The target was holo-(acyl carrier protein) synthase 2 from Enterobacteriaceae, possibly a single domain of the full protein. The binder was a nanobody of 114 residues, numbered sequentially along the chain and not by an antibody scheme.

Target sequence: MATHFARGILKDGHLLSVRLSSTSHNIARQLPAYRRTRYLASRALLAELLFMLYGISELPEIVTQKEGKPFFKDSHLPDFSIAYAGNIVGVALTTEGQCGLDMELLRVLRNTPQATMMEKLSIYQ

Starting nanobody: DVQLQESGGGLVQAGGSLRLSCAASGSLSRFSMMGWWRQAPGKEREFVARILSDGSTLLADSVKGRFTISIDSAENTLALQMNRLKPEDTAVYYCFALREIFYWGQGTQVTVSS

Here is the predicted structure of the unmutated complex.
Amino acid sequence: MATHFARGILKDGHLLSVRLSSTSHNIARQLPAYRRTRYLASRALLAELLFMLYGISELPEIVTQKEGKPFFKDSHLPDFSIAYAGNIVGVALTTEGQCGLDMELLRVLRNTPQATMMEKLSIYQ
Amino acid sequence: DVQLQESGGGLVQAGGSLRLSCAASGSLSRFSMMGWWRQAPGKEREFVARILSDGSTLLADSVKGRFTISIDSAENTLALQMNRLKPEDTAVYYCFALREIFYWGQGTQVTVSS
Repeated sequence: MATHFARGILKDGHLLSVRLSSTSHNIARQLPAYRRTRYLASRALLAELLFMLYGISELPEIVTQKEGKPFFKDSHLPDFSIAYAGNIVGVALTTEGQCGLDMELLRVLRNTPQATMMEKLSIYQ
Repeated sequence: DVQLQESGGGLVQAGGSLRLSCAASGSLSRFSMMGWWRQAPGKEREFVARILSDGSTLLADSVKGRFTISIDSAENTLALQMNRLKPEDTAVYYCFALREIFYWGQGTQVTVSS
């Protein structure tokens, strides 16, 4: 029983994590600035969530594919999904099969300057 | 909405003890995790300790054997007992709680003088 969702705000410096490997930093360095921010933010959030939930001290190796979502190389680790909406990054993590996360900003008119967000979390086997 | 309020910070001499508390609006039983992070001046935030809903704990290596995290069910508070304090423990301590998202307190200052 463990499906979790975490959100963060994309900001420079806010999303540093000592739990990211040199490999992750090297990959990020090769990306355009806007993708670099999203890449580092999502990995930092995932790494801290894994650490706090499961005691995993360094973000495990992630396989990135042209099609399909990224996944941990070690299949015994939880499945995860990453989503973005505006300046918000979301990470879902589950030990109950596989997951997908969708996020969408929804503006609430006139009385609220804050973006409202909708999340859809799907769990499947 | 969740509101977290820390208390118990202050000034203490090295070797002393402090007990931090974190109160939440509503029952703590709704959180899957609660814990503490800290930030010293000019440094990045640092994980201190967390407790899961099943009672299992995790502490940073720098505080193991000195700090204890617990839930006081009667008071509906999260506690951090800090013993054998060192000047290096000087920081603002932030309570956090996880339900669907992470909620954070405003922080409480702990200052350890030599």

The site on the target combined a mostly hydrophobic helical patch (E48, L49, F51, M52 and L53), strand residues (T3 to A6, E119 and L121) and the loop residues M1 and G55. The starting nanobody met the helix with framework and CDR side chains, while its CDR3 also reached the target's F5 and A6. All structures and effects below came from computational prediction, and none was confirmed by experiment. Mutations always refer to the nanobody, and each mutant was compared with the parent sequence, meaning the best design up to that point.

## Mutant 1: R50N

When R50N was introduced into the parent sequence, predicted binding was greatly weakened. In CDR2, R50 had hydrogen bonded to the backbone of the target's M52 and L53, whereas the mutant could not be placed reliably. Asparagine can also donate hydrogen bonds, but it was probably too short to reach that backbone.

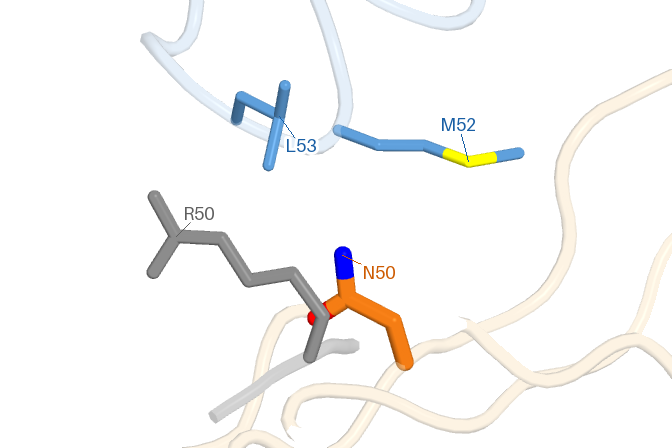
R50N is shown near the target's M52 and L53, with the old side chain in gray, the new one in orange and target residues in blue. In every panel, a dashed line is a polar contact in that particular model; the text counts only contacts that most of the models share.

## Mutant 2: L52S

Taken alone, L52S was predicted to bind far less tightly than the parent sequence. The nanobody's L52, in CDR2, had only grazed the target's M52 and L53, yet serine left the binding mode uncertain. So light a contact did not explain so large a loss.

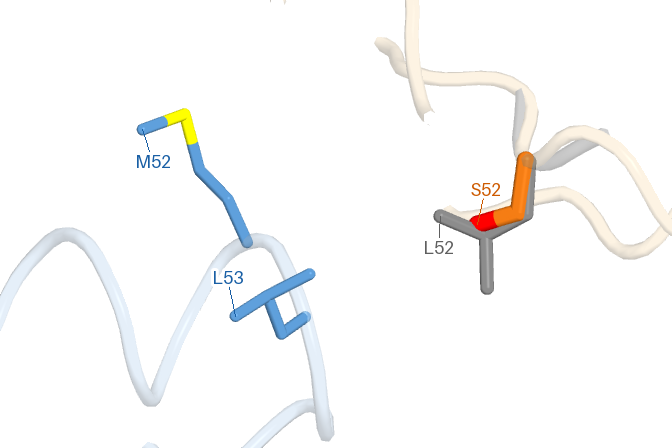
L52S is laid onto the parent's pose beside the target's M52 and L53.

## Mutant 3: R30S+S32T

Predicted binding after R30S+S32T improved, and this mutant became the parent sequence. Both positions lay in CDR1. Residue 30 had no lasting contact before or after, while residue 32 went from brushing the target's H4 to brushing both M1 and H4. Threonine's extra methyl group may have filled a little space, but the contacts changed little and neither mutation could be credited alone.

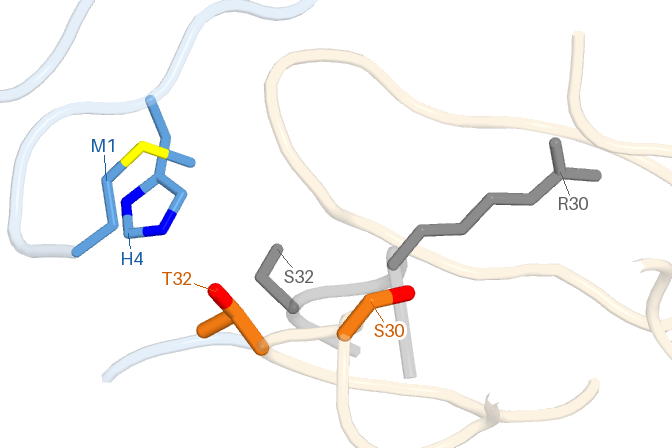
R30S+S32T is shown with the target's M1 and H4.

## Mutant 4: R50F+E100Y

Introducing R50F+E100Y sharply weakened predicted binding. R50 had hydrogen bonded to the backbone of the target's M52, and E100 in CDR3 had rested against the target's M1. No dependable complex emerged for the mutant. Phenylalanine cannot donate a side-chain hydrogen bond, which made R50F a suspect, although the pair could not settle the matter.

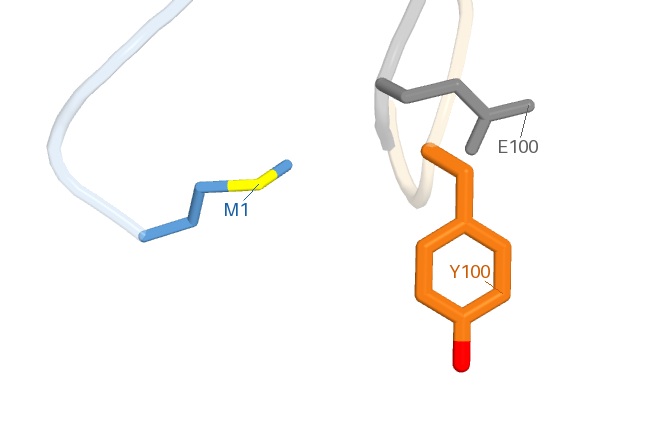
E100Y is laid onto the parent's pose near the target's M1.

## Mutant 5: L58W+I101F

The L58W+I101F mutant was expected to bind much less tightly than the parent sequence. L58 in CDR2 had leaned on the target's F51, and I101 in CDR3 had skimmed the target's F5. Aromatic rings can pair well with phenylalanine, but here the docking became unreliable. Either larger side chain may have lacked room.

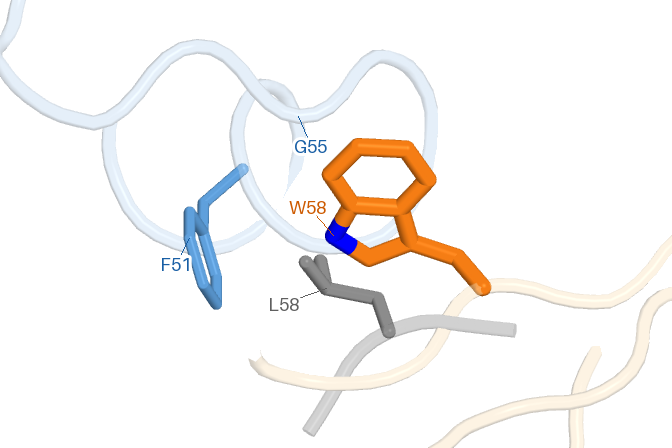
L58W is shown with the target's F51 and G55.

## Mutant 6: M33W

Modelled binding after M33W was greatly reduced. M33 in CDR1 had nestled against the target's M52 and L53, and with tryptophan no clear arrangement was found. A slender, flexible methionine can adapt to a hydrophobic surface in ways that a rigid indole ring probably could not.

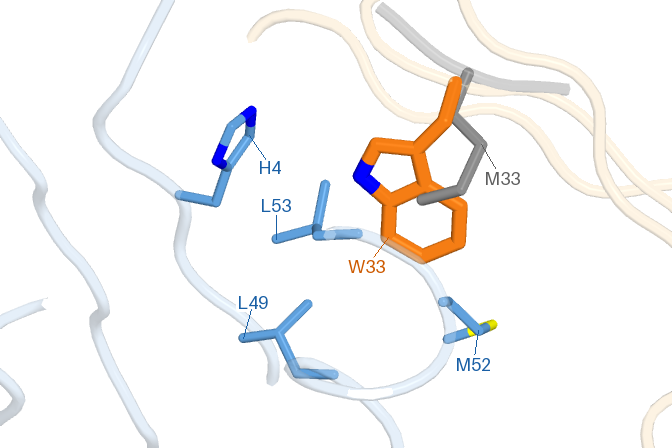
M33W is laid onto the parent's pose among the target's H4, L49, M52 and L53.

## Mutant 7: L58I+F96W

With L58I+F96W in the parent sequence, predicted binding fell steeply. L58 had contacted the target's F51, and F96 in CDR3 had pressed on the target's M52. The mutant's placement was doubtful even though both mutations preserved hydrophobic character. Shape may therefore have mattered, whether through isoleucine's earlier branch point or tryptophan's larger ring.

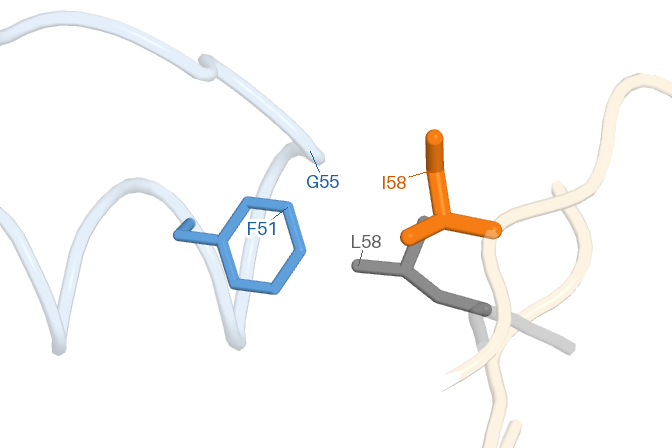
L58I is shown beside the target's F51 and G55.

## Mutant 8: R99S+I101K

The R99S+I101K mutant was predicted to bind more tightly and became the parent sequence. In CDR3, R99 had only brushed the target's M1 and H4, whereas S99 formed a backbone hydrogen bond with H4. K101 touched the target's F5 as lightly as isoleucine had, and the nanobody's E44 lost its contact with the target's L16. A smaller residue at 99 may have let the loop settle against the strand, though the two mutations were not separated.

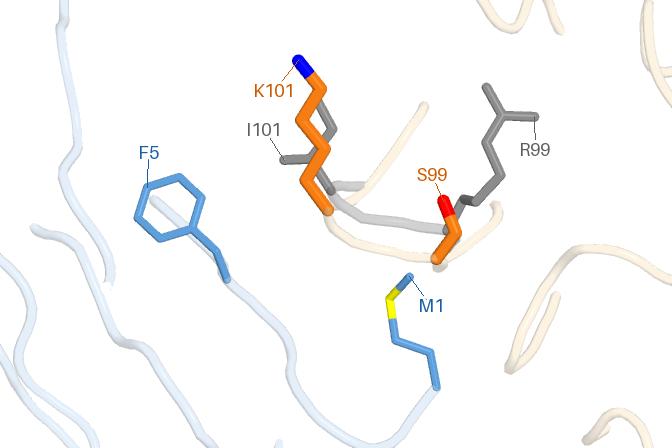
R99S+I101K is shown with the target's M1 and F5.

## Mutant 9: R50Y

Predicted binding after R50Y dropped sharply. The arginine had hydrogen bonded to the backbone of the target's M52, and the tyrosine mutant had no trustworthy pose. Tyrosine offers a donor too, but its rigid ring presumably could not aim it as the flexible, charged arginine did.

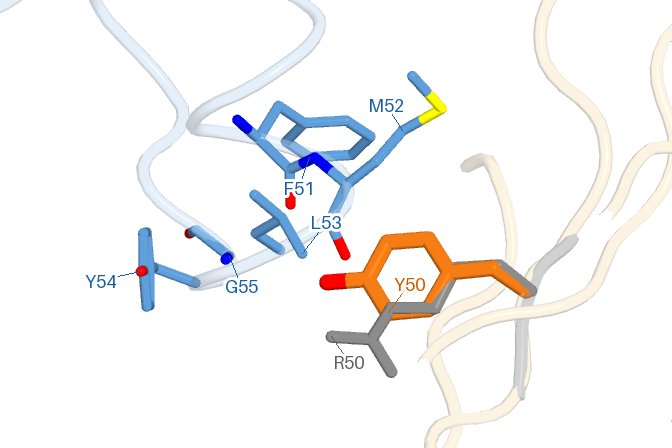
R50Y is laid onto the parent's pose near the target's F51, M52, L53, Y54 and G55.

## Mutant 10: F96Y+K101Q

When F96Y+K101Q was introduced, computed binding was much weaker. F96 had sat against the target's M52, while K101 had made only glancing contact with the target's F5. The mutant could not be positioned with confidence. Burying a hydroxyl beside methionine could have been costly, but a contribution from K101Q was not excluded.

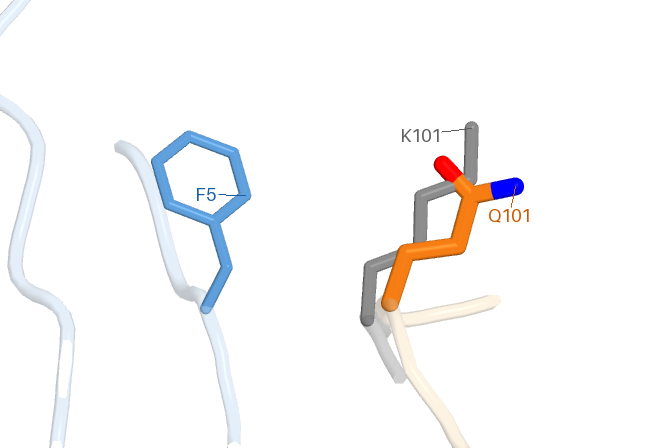
K101Q is laid onto the parent's pose next to the target's F5.

## Mutant 11: K101W

On its own, K101W was expected to bind far less tightly than the parent sequence. Where lysine had just grazed the target's F5, tryptophan spread across the target's F5, R7, M117 and E119. However, the neighboring nanobody residue E100 lost its backbone-to-backbone hydrogen bond with F5. The large ring may have pulled CDR3 away from the strand, at a cost that the added packing did not repay.

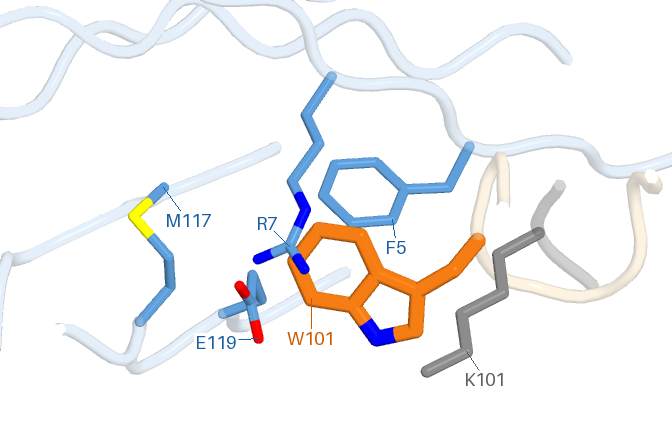
K101W is shown with the target's F5, R7, M117 and E119.

## Mutant 12: T32S+S99R

Modelled binding after T32S+S99R was markedly reduced. These mutations restored two starting residues while keeping S30 and K101. In the parent sequence, T32 lay against the target's H4 and S99 made a backbone hydrogen bond with it, but the mutant had no well-defined pose. This suggested that at least one of the two residues facing H4 mattered, without showing which.

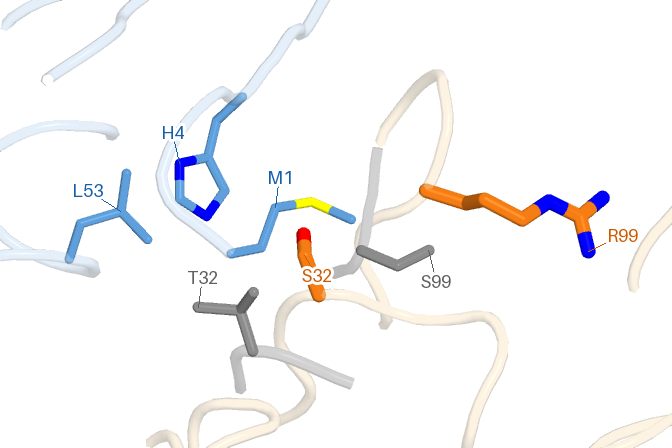
T32S+S99R is shown near the target's M1, H4 and L53.

## Mutant 13: R50S

Putting R50S into the parent sequence severely weakened predicted binding and left the complex poorly defined. Serine was probably much too short to replace arginine's hydrogen bond to the backbone of the target's M52. As with asparagine, polarity alone seemed insufficient.

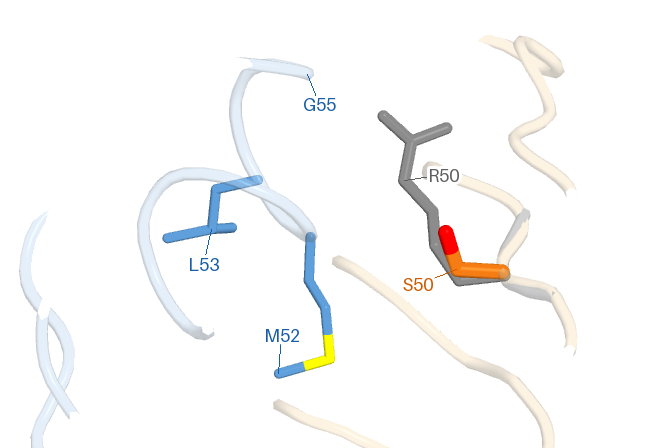
R50S is laid onto the parent's pose near the target's M52, L53 and G55.

## Mutant 14: E100Y

Taken alone, E100Y was predicted to bind more tightly, and it became the parent sequence. Glutamate had contacted the target's M1 and made a backbone-to-backbone hydrogen bond with the target's F5. Tyrosine kept that bond and gave up the M1 contact, instead packing against the target's F5 and L121 and hydrogen bonding to its E119. The ring likely suited these hydrophobic neighbors, and it also removed a negative charge near E119. In hindsight, this pointed to R50F as the problem in mutant 4, although the parent had changed since then.

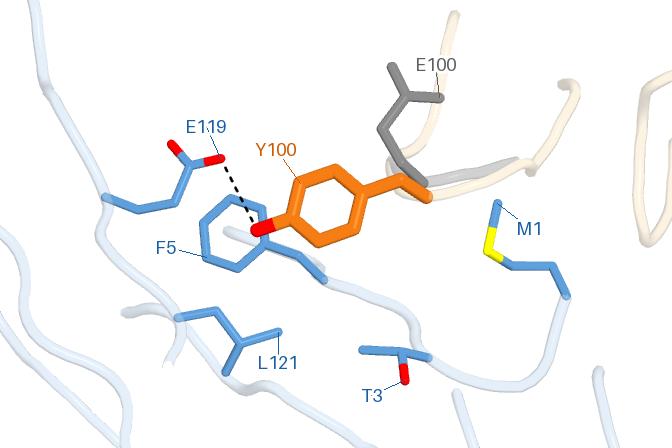
E100Y is shown with the target's M1, T3, F5, E119 and L121.

## Mutant 15: R50M

Predicted binding after R50M was far weaker, and no reliable pose was obtained. Methionine retains much of arginine's length and flexibility, but it has no charge and cannot donate the hydrogen bond to the backbone of the target's M52. Together with the earlier substitutions, this suggested that position 50 needed both reach and the guanidinium group.

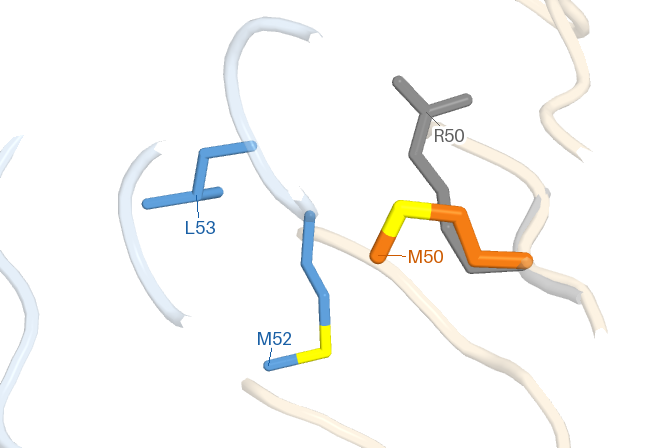
R50M is laid onto the parent's pose beside the target's M52 and L53.

## Mutant 16: T32V

When T32V was introduced, predicted binding was greatly weakened. T32 had rested against the target's H4, and the valine mutant could not be docked convincingly. Valine has nearly the same shape but carries a methyl in place of the hydroxyl. That hydroxyl therefore probably mattered, either next to the histidine or within CDR1.

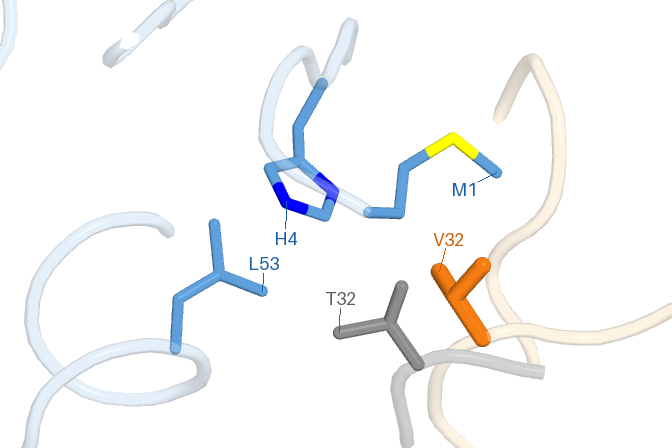
T32V is shown with the target's M1, H4 and L53.

## Mutant 17: L98V

By itself, L98V was expected to bind much less tightly than the parent sequence. L98 in CDR3 had touched both the target's H4 on the strand and its L53 on the helix. With valine the binding mode became uncertain, perhaps because the shorter side chain could not span these two parts of the site.

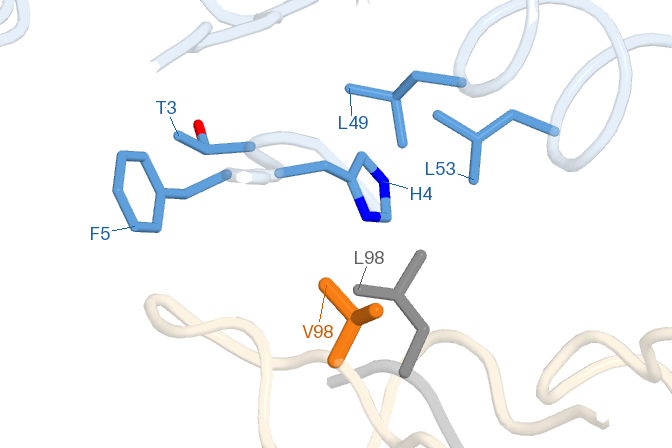
L98V is shown among the target's T3, H4, F5, L49 and L53.

## Mutant 18: R50I+F102W

Computed binding after R50I+F102W fell heavily, with no credible placement of the nanobody. Isoleucine could not supply R50's hydrogen bond to the backbone of the target's M52. F102 in CDR3 had fitted against the target's A6, L49 and M52, where tryptophan might have been crowded. Since every other replacement of R50 had also fared badly, the pair said little about F102W itself.

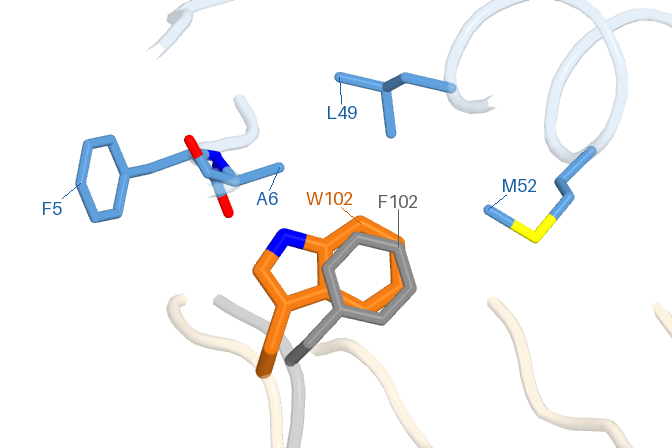
F102W is laid onto the parent's pose among the target's F5, A6, L49 and M52.

## Mutant 19: Y100F

When Y100F was introduced into the parent sequence, predicted binding improved, and the mutation was kept. Removing the hydroxyl gave up the hydrogen bond to the target's E119. Phenylalanine retained the backbone bond with the target's F5 and the packing on F5 and L121, and it also reached the target's M1, T3 and H4. The ring thus seemed to be tyrosine's useful feature, and it may have seated better without the hydroxyl.

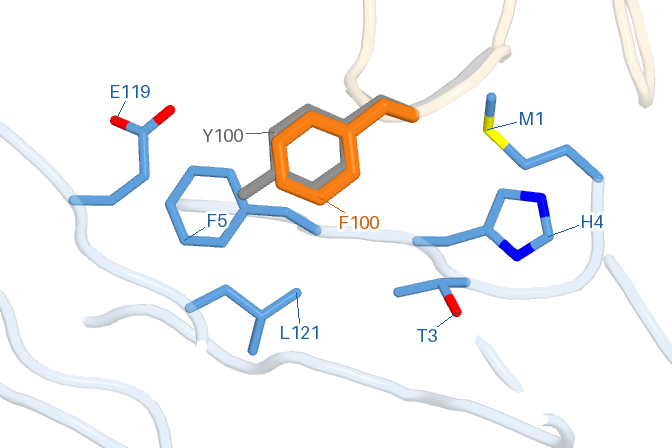
Y100F is shown with the target's M1, T3, H4, F5, E119 and L121.

## What the predictions favored

The best design overall was mutant 19, which carried R30S+S32T+R99S+E100F+I101K relative to the start. It was predicted to bind far better than the starting nanobody, and its interface was modelled with confidence.

Final nanobody: DVQLQESGGGLVQAGGSLRLSCAASGSLSSFTMMGWWRQAPGKEREFVARILSDGSTLLADSVKGRFTISIDSAENTLALQMNRLKPEDTAVYYCFALSFKFYWGQGTQVTVSS

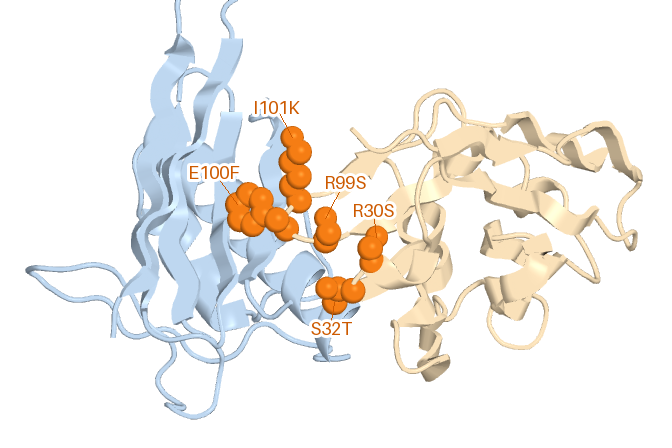
The whole final complex is shown with the target in pale blue, the nanobody in pale orange and the side chains that differ from the start as orange spheres.

On the helix, the predictions favored a close hydrophobic fit around the target's M52, supplied by the nanobody's M33, W37, F47, F96 and F102. The nanobody's F47 and L58 covered the target's F51, and its L98 linked the target's L53 and H4. W37 and F47 were never varied, while 58, 96 and 102 were changed only in pairs, so their individual preferences remained uncertain. At position 50, arginine bonded to the backbone of the target's M52 and was favored over every replacement tried.

Along the strand, the predictions favored threonine at 32, whose final contacts included a hydrogen bond to the target's H4, and serine at 99, though the latter was never tested alone. Position 100 did best with a nonpolar aromatic ring that covered the target's M1, T3, H4, F5 and L121 while its backbone bonded to F5.

The changes to avoid, by these predictions, were replacing R50, enlarging M33 to tryptophan, trimming the nanobody's L52 or L98, and removing the hydroxyl at 32. Bulk at 101 was also disfavored, with tryptophan gaining contacts but costing the backbone bond between CDR3 and the target's strand.